Designing a nanobody against an acylphosphatase

The target is an acylphosphatase from Betaproteobacteria, and the binder is a nanobody of 116 residues. All structures and binding outcomes here come from computation, and none has been measured.

Target sequence: MSEAVRVLITGRVQGVGFRDAALRQACRLGVVGWVRNLVSGQVEAHIQGDNPLVMQMVDWCRQGPPGARVDELVTRPVEIESLSGFSRLPTA

Starting design: EVQLVESGGGLVQAGGSLRLFCAASGFTVSSYHMAWLRQAPGKRREWVALILSDGYTSYADSVKDRFTISRDNAKNTVSLQMNSLKPEDTAIYFCARYDGASIGLWGQGTQVTVSS

Predicted starting complex, target first:
Amino acid sequence: MSEAVRVLITGRVQGVGFRDAALRQACRLGVVGWVRNLVSGQVEAHIQGDNPLVMQMVDWCRQGPPGARVDELVTRPVEIESLSGFSRLPTA
Amino acid sequence: EVQLVESGGGLVQAGGSLRLFCAASGFTVSSYHMAWLRQAPGKRREWVALILSDGYTSYADSVKDRFTISRDNAKNTVSLQMNSLKPEDTAIYFCARYDGASIGLWGQGTQVTVSS
């Protein structure tokens, strides 16, 4: 069953390769969506796919790449978007 | 033409074990993410176990430590070993193949009934 979640990640998560690592993990799982930095210092992502794949991606985000420190991760369900891959978006 | 066929279901006493098999034809199982799902009477179909193409496995919390997903590349099959079965595990069990982010192929299902 396909779903989409918005993820907000707080901690030392910018400048540590988080977005590139997220892109690689998303490709491994086959989920679609996007990831971006926020001017607040957080990382935000949209993760879309079947539930167990989305859950795996969210679980990975709780750890992040080496060098990251994830202090908090919040998810909320969102509407499915028309997406074909996983990409980095500009800082918002 | 591609197809998944489940087998191995049946009636088992609570606390018992059962092994399900999923035979694939028309494609190589190790090239895809594969999953087991189940549907109990009057309930929505729920995910049970996942095996990624690279061999990584994960499980729903309700079956963790009791169920094991595996695959046999030589036989082109995926299996689900179910131990310590509970009446709540009673369901039709489906094998599935992911096409990218979503399931693109289902088996017909096999019934598992766990009596108390």

Residues are numbered sequentially along each chain, without an antibody numbering scheme. The nanobody sits across two helical stretches of the target, one bearing Arg28 and Leu29 and the other Pro52, Leu53 and Gln56, and reaches the adjoining loop at Gly30 and strand at Asp50.

In CDR1, His33 hydrogen-bonds to the backbone of target Arg28 and Leu29. In CDR2, Leu50 packs against target Leu53, Leu52 rests on Leu29, Asp54 forms a salt bridge with Arg28, and Ser58 hydrogen-bonds to Gln56. In CDR3, Tyr98 hydrogen-bonds to target Asp50 and lies against it and Leu53, while Ala101 pairs backbone to backbone with Gly30 and Asp50. Framework Trp47 covers target Pro52 and Met55.

Every mutation is in the nanobody. Each candidate is made from the running best, initially the starting design, and compared with it.

1. H33D replaces the CDR1 histidine that hydrogen-bonds to the backbone of target Arg28 and Leu29. The mutation appears to impair predicted binding severely, and the model cannot place the nanobody with confidence. Aspartate is shorter and normally cannot donate a hydrogen bond, so it is probably a poor partner for backbone carbonyls at the end of a helix.

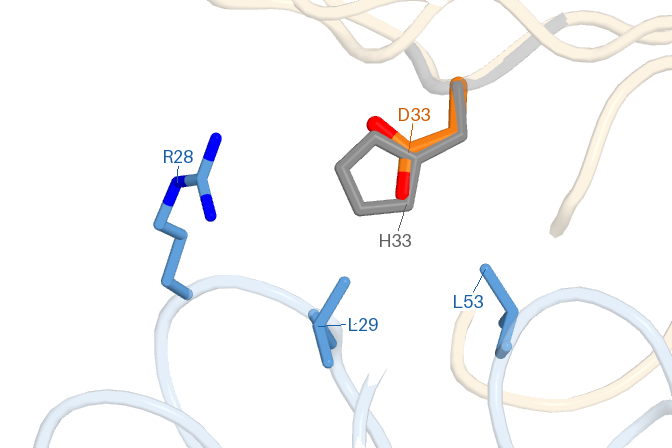
H33D is overlaid on the earlier pose near target Arg28, Leu29 and Leu53, with the old side chain gray, the new one orange and target residues blue. These views use one predicted model apiece and draw its polar contacts as dashes; the text counts only contacts that most of the models share.

2. L52E puts a carboxylate in place of the CDR2 leucine resting on target Leu29. Per the model, L52E probably impairs recognition of the target greatly. No reliable pose emerges. The likely cost is trading a contact between two leucines for a charge that must shed water beside a nonpolar surface.

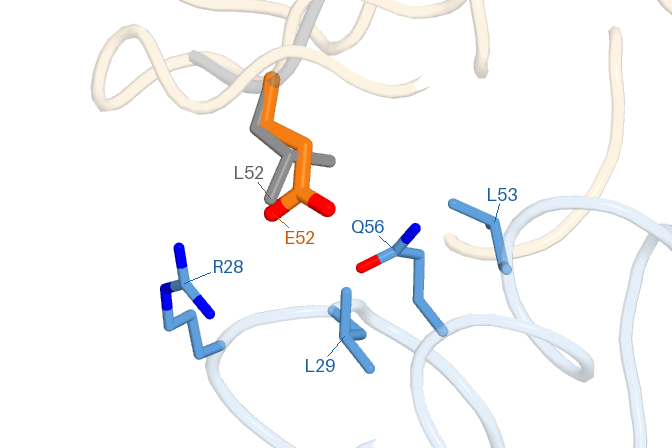
L52E is overlaid on the earlier pose beside target Arg28, Leu29, Leu53 and Gln56.

3. L52Y and S102Q come together, changing the leucine on target Leu29 and a CDR3 serine that grazes target Ser2 and Asp50. Under this pair, predicted binding is much worse, with no trustworthy pose to inspect. Both side chains grow, so crowding is plausible, but neither mutation can be singled out.

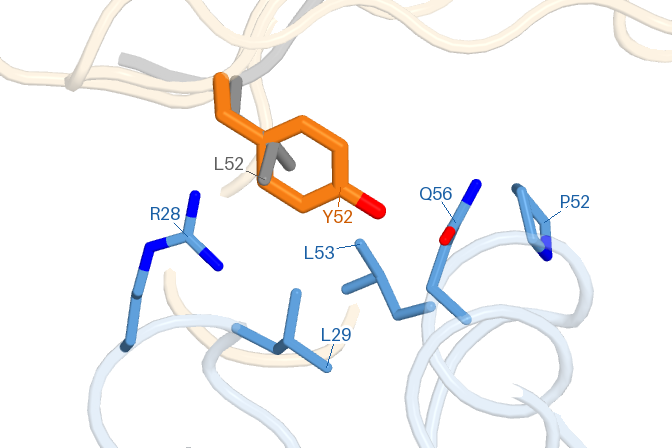
L52Y is shown with target Arg28, Leu29, Pro52, Leu53 and Gln56.

4. D54E lengthens the CDR2 acid that pairs with target Arg28. It appears to have little effect on predicted binding. Glu54 keeps the salt bridge and also packs along the arginine; elsewhere, His33 gains packing on target Leu29 and Trp47 loses target Met55. Either acid seems able to reach this flexible partner, and the starting design remains the running best.

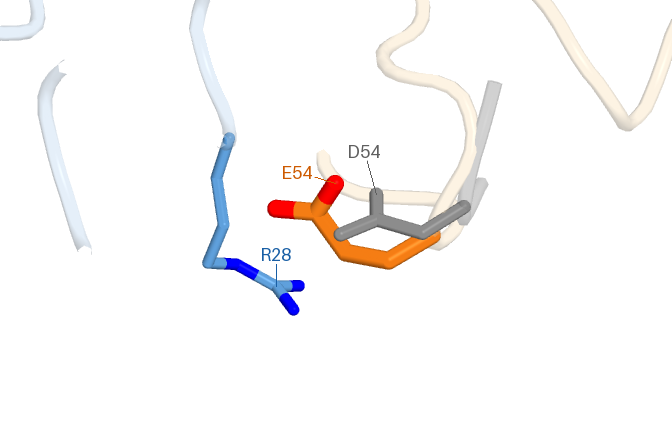
D54E is shown with target Arg28.

5. S58L removes the CDR2 hydroxyl that hydrogen-bonds to target Gln56. Per the model, S58L probably enhances recognition of the target. Leu58 packs against Gln56, and His33 picks up contact with target Leu53. An exposed hydrogen bond competes with water and often earns little, so covering the glutamine with a nonpolar group may be worth more. This candidate becomes the running best.

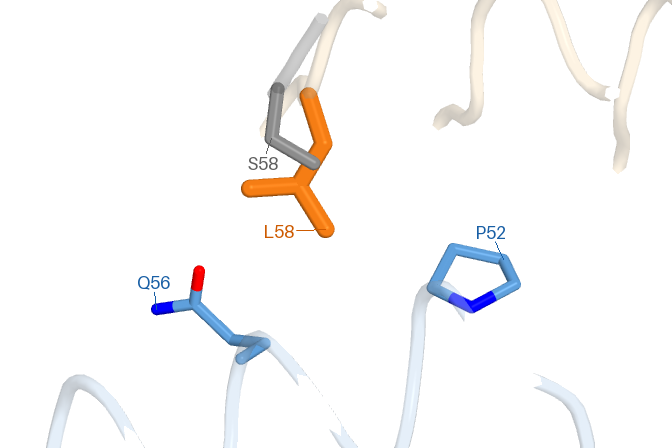
S58L is shown with target Pro52 and Gln56.

6. H33I changes the histidine that now hydrogen-bonds to the backbone of target Leu29 and packs on Leu53. Under H33I, predicted binding is worse. Ile33 touches Leu29 but keeps neither of the earlier interactions. Together with the aspartate result, this suggests that the position needs histidine's combination of a hydrogen-bond donor and a flat ring.

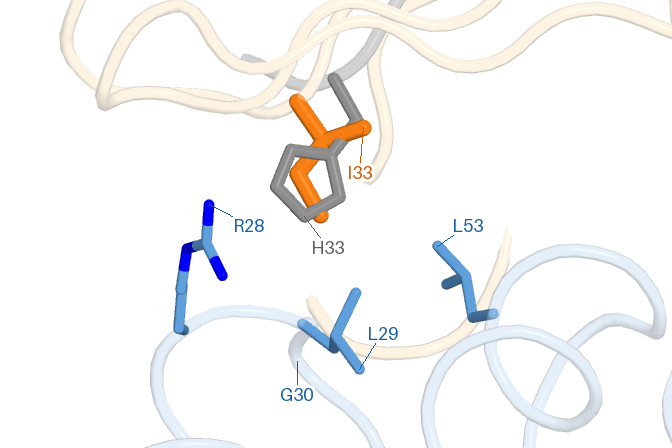
H33I is shown with target Arg28, Leu29, Gly30 and Leu53.

7. L58V shortens the leucine on target Gln56, while A101P replaces the CDR3 alanine whose backbone bonds to target Gly30 and Asp50. The pair appears to improve predicted binding. Val58 still packs on Gln56, and Pro101 keeps the backbone bond to Asp50. The bond to Gly30 goes, consistent with proline having no amide hydrogen, and His33 loses target Leu53. Proline may stiffen the loop in a useful shape, or valine may fit better; the credit cannot be divided. Both mutations enter the running best.

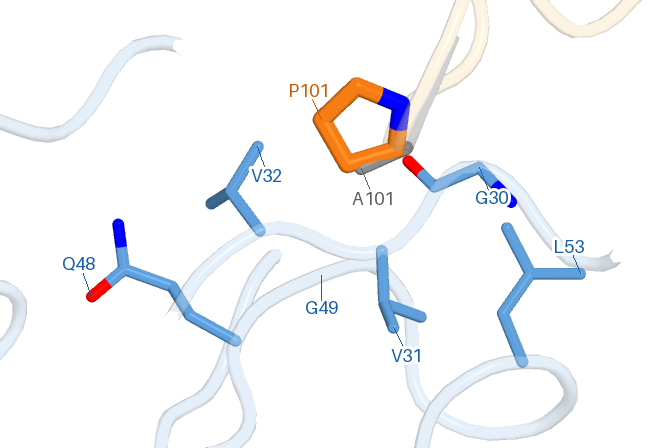
A101P is shown with target Gly30, Val31, Val32, Gln48, Gly49 and Leu53.

8. Y98W enlarges the CDR3 tyrosine that hydrogen-bonds to target Asp50 and packs against Asp50 and Leu53. Per the model, Y98W probably weakens recognition by a wide margin. Trp98 keeps the packing and adds target Pro52, but loses the hydrogen bond. His33 regains target Leu53, Ser102 bonds to target Ser2, and the Ile103 backbone bonds to target Asp50. More contacts need not mean a better interface: the missing hydroxyl or the bulkier ring presumably costs more than these additions return.

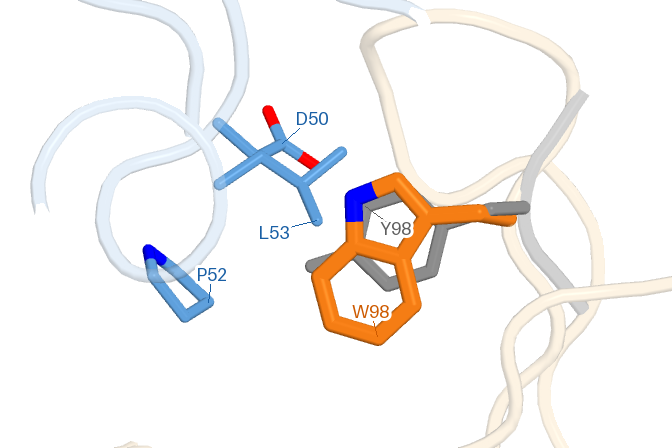
Y98W is shown with target Asp50, Pro52 and Leu53.

9. P101I swaps out the proline whose backbone bonds to target Asp50. Under P101I, predicted binding is far worse. Ile101 retains that bond and packs against target Val31, Val32 and Gly49, so the contacts alone do not explain the decline. A branched side chain may fit awkwardly here, or the loop may miss proline's restraint.

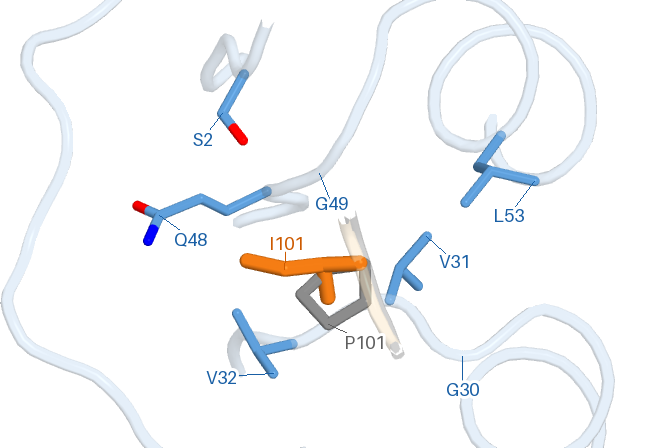
P101I is shown with target Gly30, Val31, Val32, Gly49 and neighboring residues.

10. L52W places an indole where leucine meets target Leu29. It appears to impair predicted binding heavily. Trp52 hydrogen-bonds to the Leu29 backbone and spreads over target Leu29, Leu53 and Gln56. Trp47 regains target Met55 and Tyr56 settles on target Gln56, but Val58 loses its hold on that glutamine. The large ring may force its neighbors into a poorer arrangement. With the glutamate and tyrosine candidates, this points toward a moderately sized aliphatic residue.

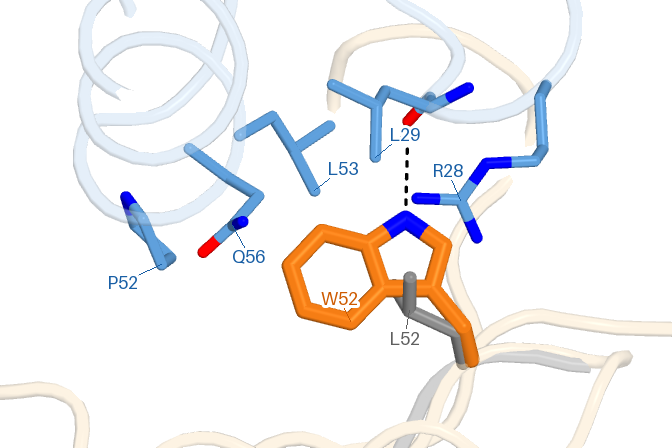
L52W is shown with target Arg28, Leu29, Pro52, Leu53 and Gln56.

11. G100D adds an acidic side chain to a CDR3 glycine that only brushes target Gly30 and Leu53. Per the model, G100D probably impairs recognition sharply, and the docking becomes uncertain. There may be too little room for a side chain, especially a charged one, or the loop may rely on backbone angles that favor glycine.

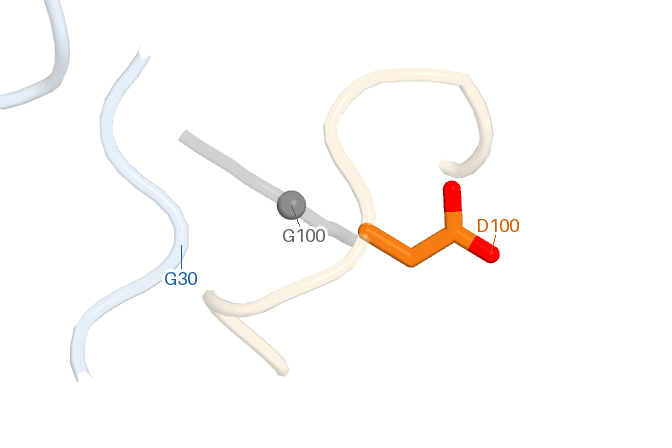
G100D is overlaid on the earlier pose beside target Gly30.

12. G100L gives the same glycine, lightly touching target Gly30 and Leu53, a nonpolar side chain. Under G100L, predicted binding is worse, though less so than with aspartate. Leu100 packs on Gly30. Since both replacements lose ground, glycine's small size or backbone freedom probably matters, with charge an added penalty.

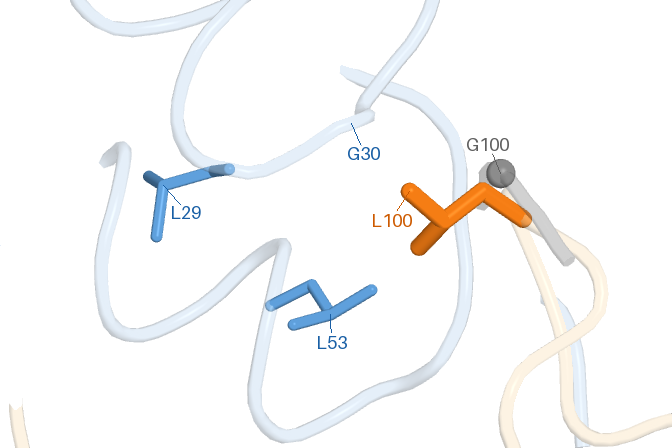
G100L is shown with target Leu29, Gly30 and Leu53.

13. D54L replaces the aspartate salt-bridged to target Arg28 with an uncharged residue of similar shape. It appears to reduce predicted binding greatly. Leu54 makes only glancing contact with the arginine. The likely trouble is that the salt bridge disappears and nothing takes its place.

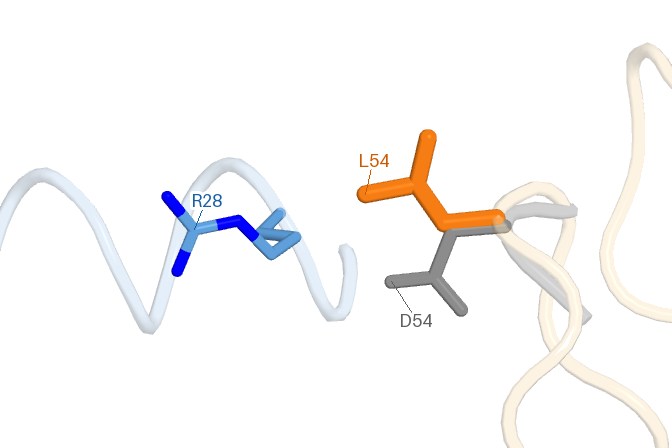
D54L is shown with target Arg28.

14. D54E returns, now with I103V, altering the acid on target Arg28 and a CDR3 isoleucine that skims target Asp50. Per the model, the pair probably leaves recognition about the same. Glu54 again packs on Arg28 and forms the salt bridge, while Val103 stays at the margin. Both conservative changes seem tolerated, and neither is carried forward.

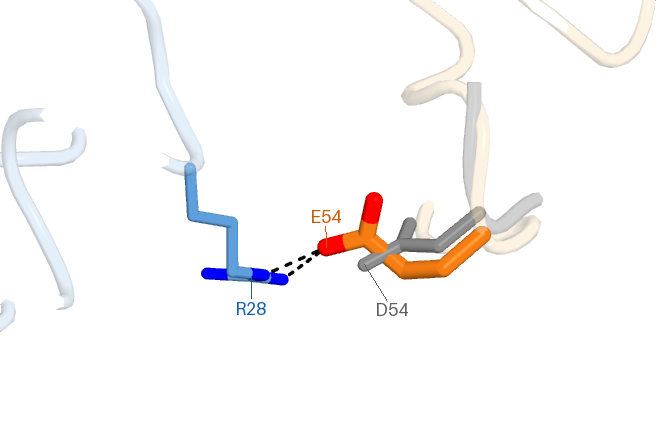
D54E, in the candidate that also carries I103V, is shown with target Arg28.

15. D54Y exchanges the carboxylate paired with target Arg28 for an aromatic ring. Under D54Y, predicted binding is essentially unaffected. Tyr54 packs on the arginine with no salt bridge. Aromatic faces associate well with guanidinium groups through stacking and cation–π attraction, which may supply the compensation that leucine lacks. The running best keeps Asp54.

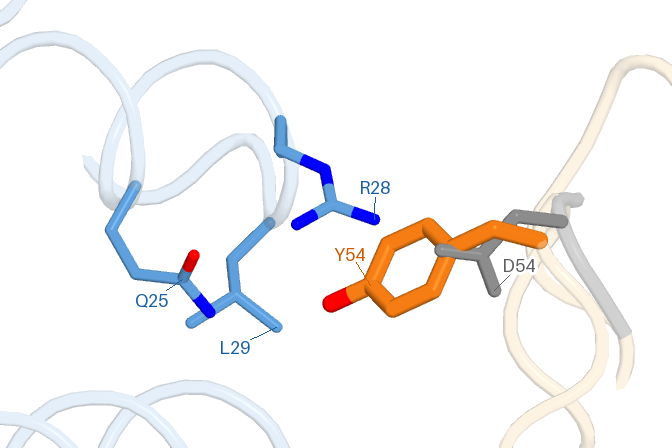
D54Y is shown with target Gln25, Arg28 and Leu29.

16. Y56F removes the hydroxyl from a CDR2 tyrosine in faint contact with target Arg28 and Gln56. It appears to have no clear effect on predicted binding and is not kept. Phe56 remains peripheral, suggesting that this hydroxyl contributes little. Tyr98 also loses its hydrogen bond to target Asp50 without evident cost, a warning against blaming the Y98W result on that bond alone.

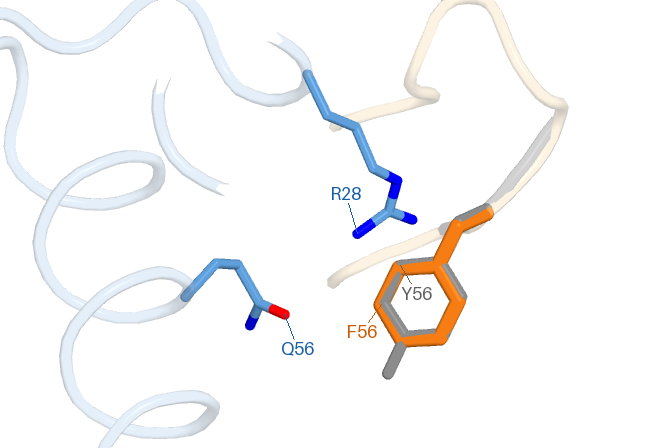
Y56F is shown with target Arg28 and Gln56.

17. P101H puts an imidazole on the CDR3 residue whose backbone bonds to target Asp50. Per the model, P101H probably impairs recognition substantially. His101 keeps that bond, restores the backbone bond to target Gly30, and packs on target Val32 and Gly49. As with isoleucine, the contacts give no obvious explanation. Since both larger residues fare badly while alanine and proline serve, compactness is the likely requirement.

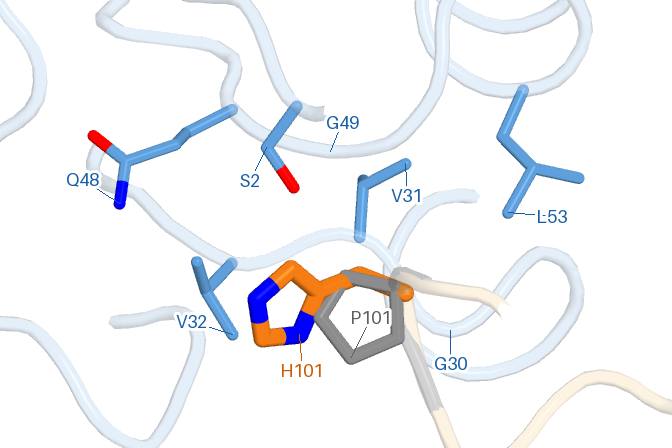
P101H is shown with target Gly30, Val32, Gly49 and neighboring residues.

18. D54W brings tryptophan to the position where aspartate pairs with target Arg28. Under D54W, predicted binding is better. Trp54 packs on both Arg28 and Leu29, and Pro101 gains packing on target Gly30. The indole probably engages the arginine as tyrosine does while also reaching the nonpolar leucine, enough to outweigh the lost salt bridge. This candidate becomes the running best.

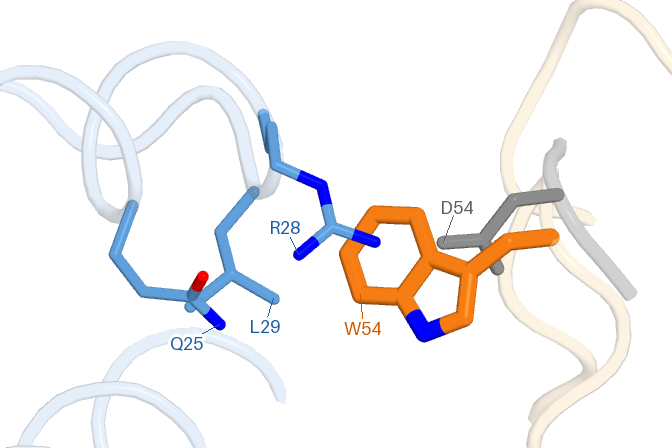
D54W is shown with target Gln25, Arg28 and Leu29.

The best design overall differs from the start by D54W, S58V (reached through leucine) and A101P. It is predicted to bind far better than the starting design, and its interface is modelled with confidence.

Final design: EVQLVESGGGLVQAGGSLRLFCAASGFTVSSYHMAWLRQAPGKRREWVALILSWGYTVYADSVKDRFTISRDNAKNTVSLQMNSLKPEDTAIYFCARYDGPSIGLWGQGTQVTVSS

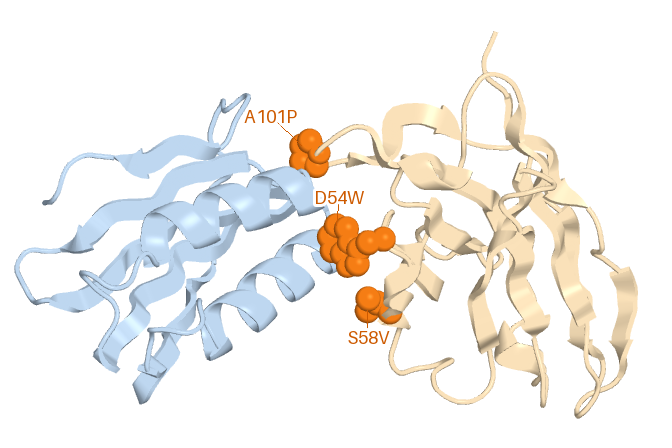
The final complex is shown with the target pale blue, the binder pale orange and the side chains that differ from the start as orange spheres.

The predictions favor a binder that wraps the helix end at target Arg28 and Leu29. Nanobody His33 supplies hydrogen bonds to the backbone there, and Leu52 gives nonpolar packing of moderate size against Leu29. Position 54 needs a side chain that engages Arg28: an acid or tyrosine serves, and tryptophan, which also covers Leu29, does best.

Along the other helix, the predictions favor an aliphatic residue at nanobody position 58 against target Gln56, with Trp47 resting on target Pro52 and Tyr98 on target Asp50 and Leu53. CDR3 does best staying compact beside target Gly30, with glycine at 100 and a small residue at 101, here proline, bonding through its backbone to Asp50. Nanobody positions 56 and 103 seem to tolerate conservative changes.

The predictions disfavor acids at nanobody positions 33, 52 and 100, isoleucine at 33, leucine at 54, and added bulk at 52, 98, 100 and 101, even where the larger residue touches more of the target.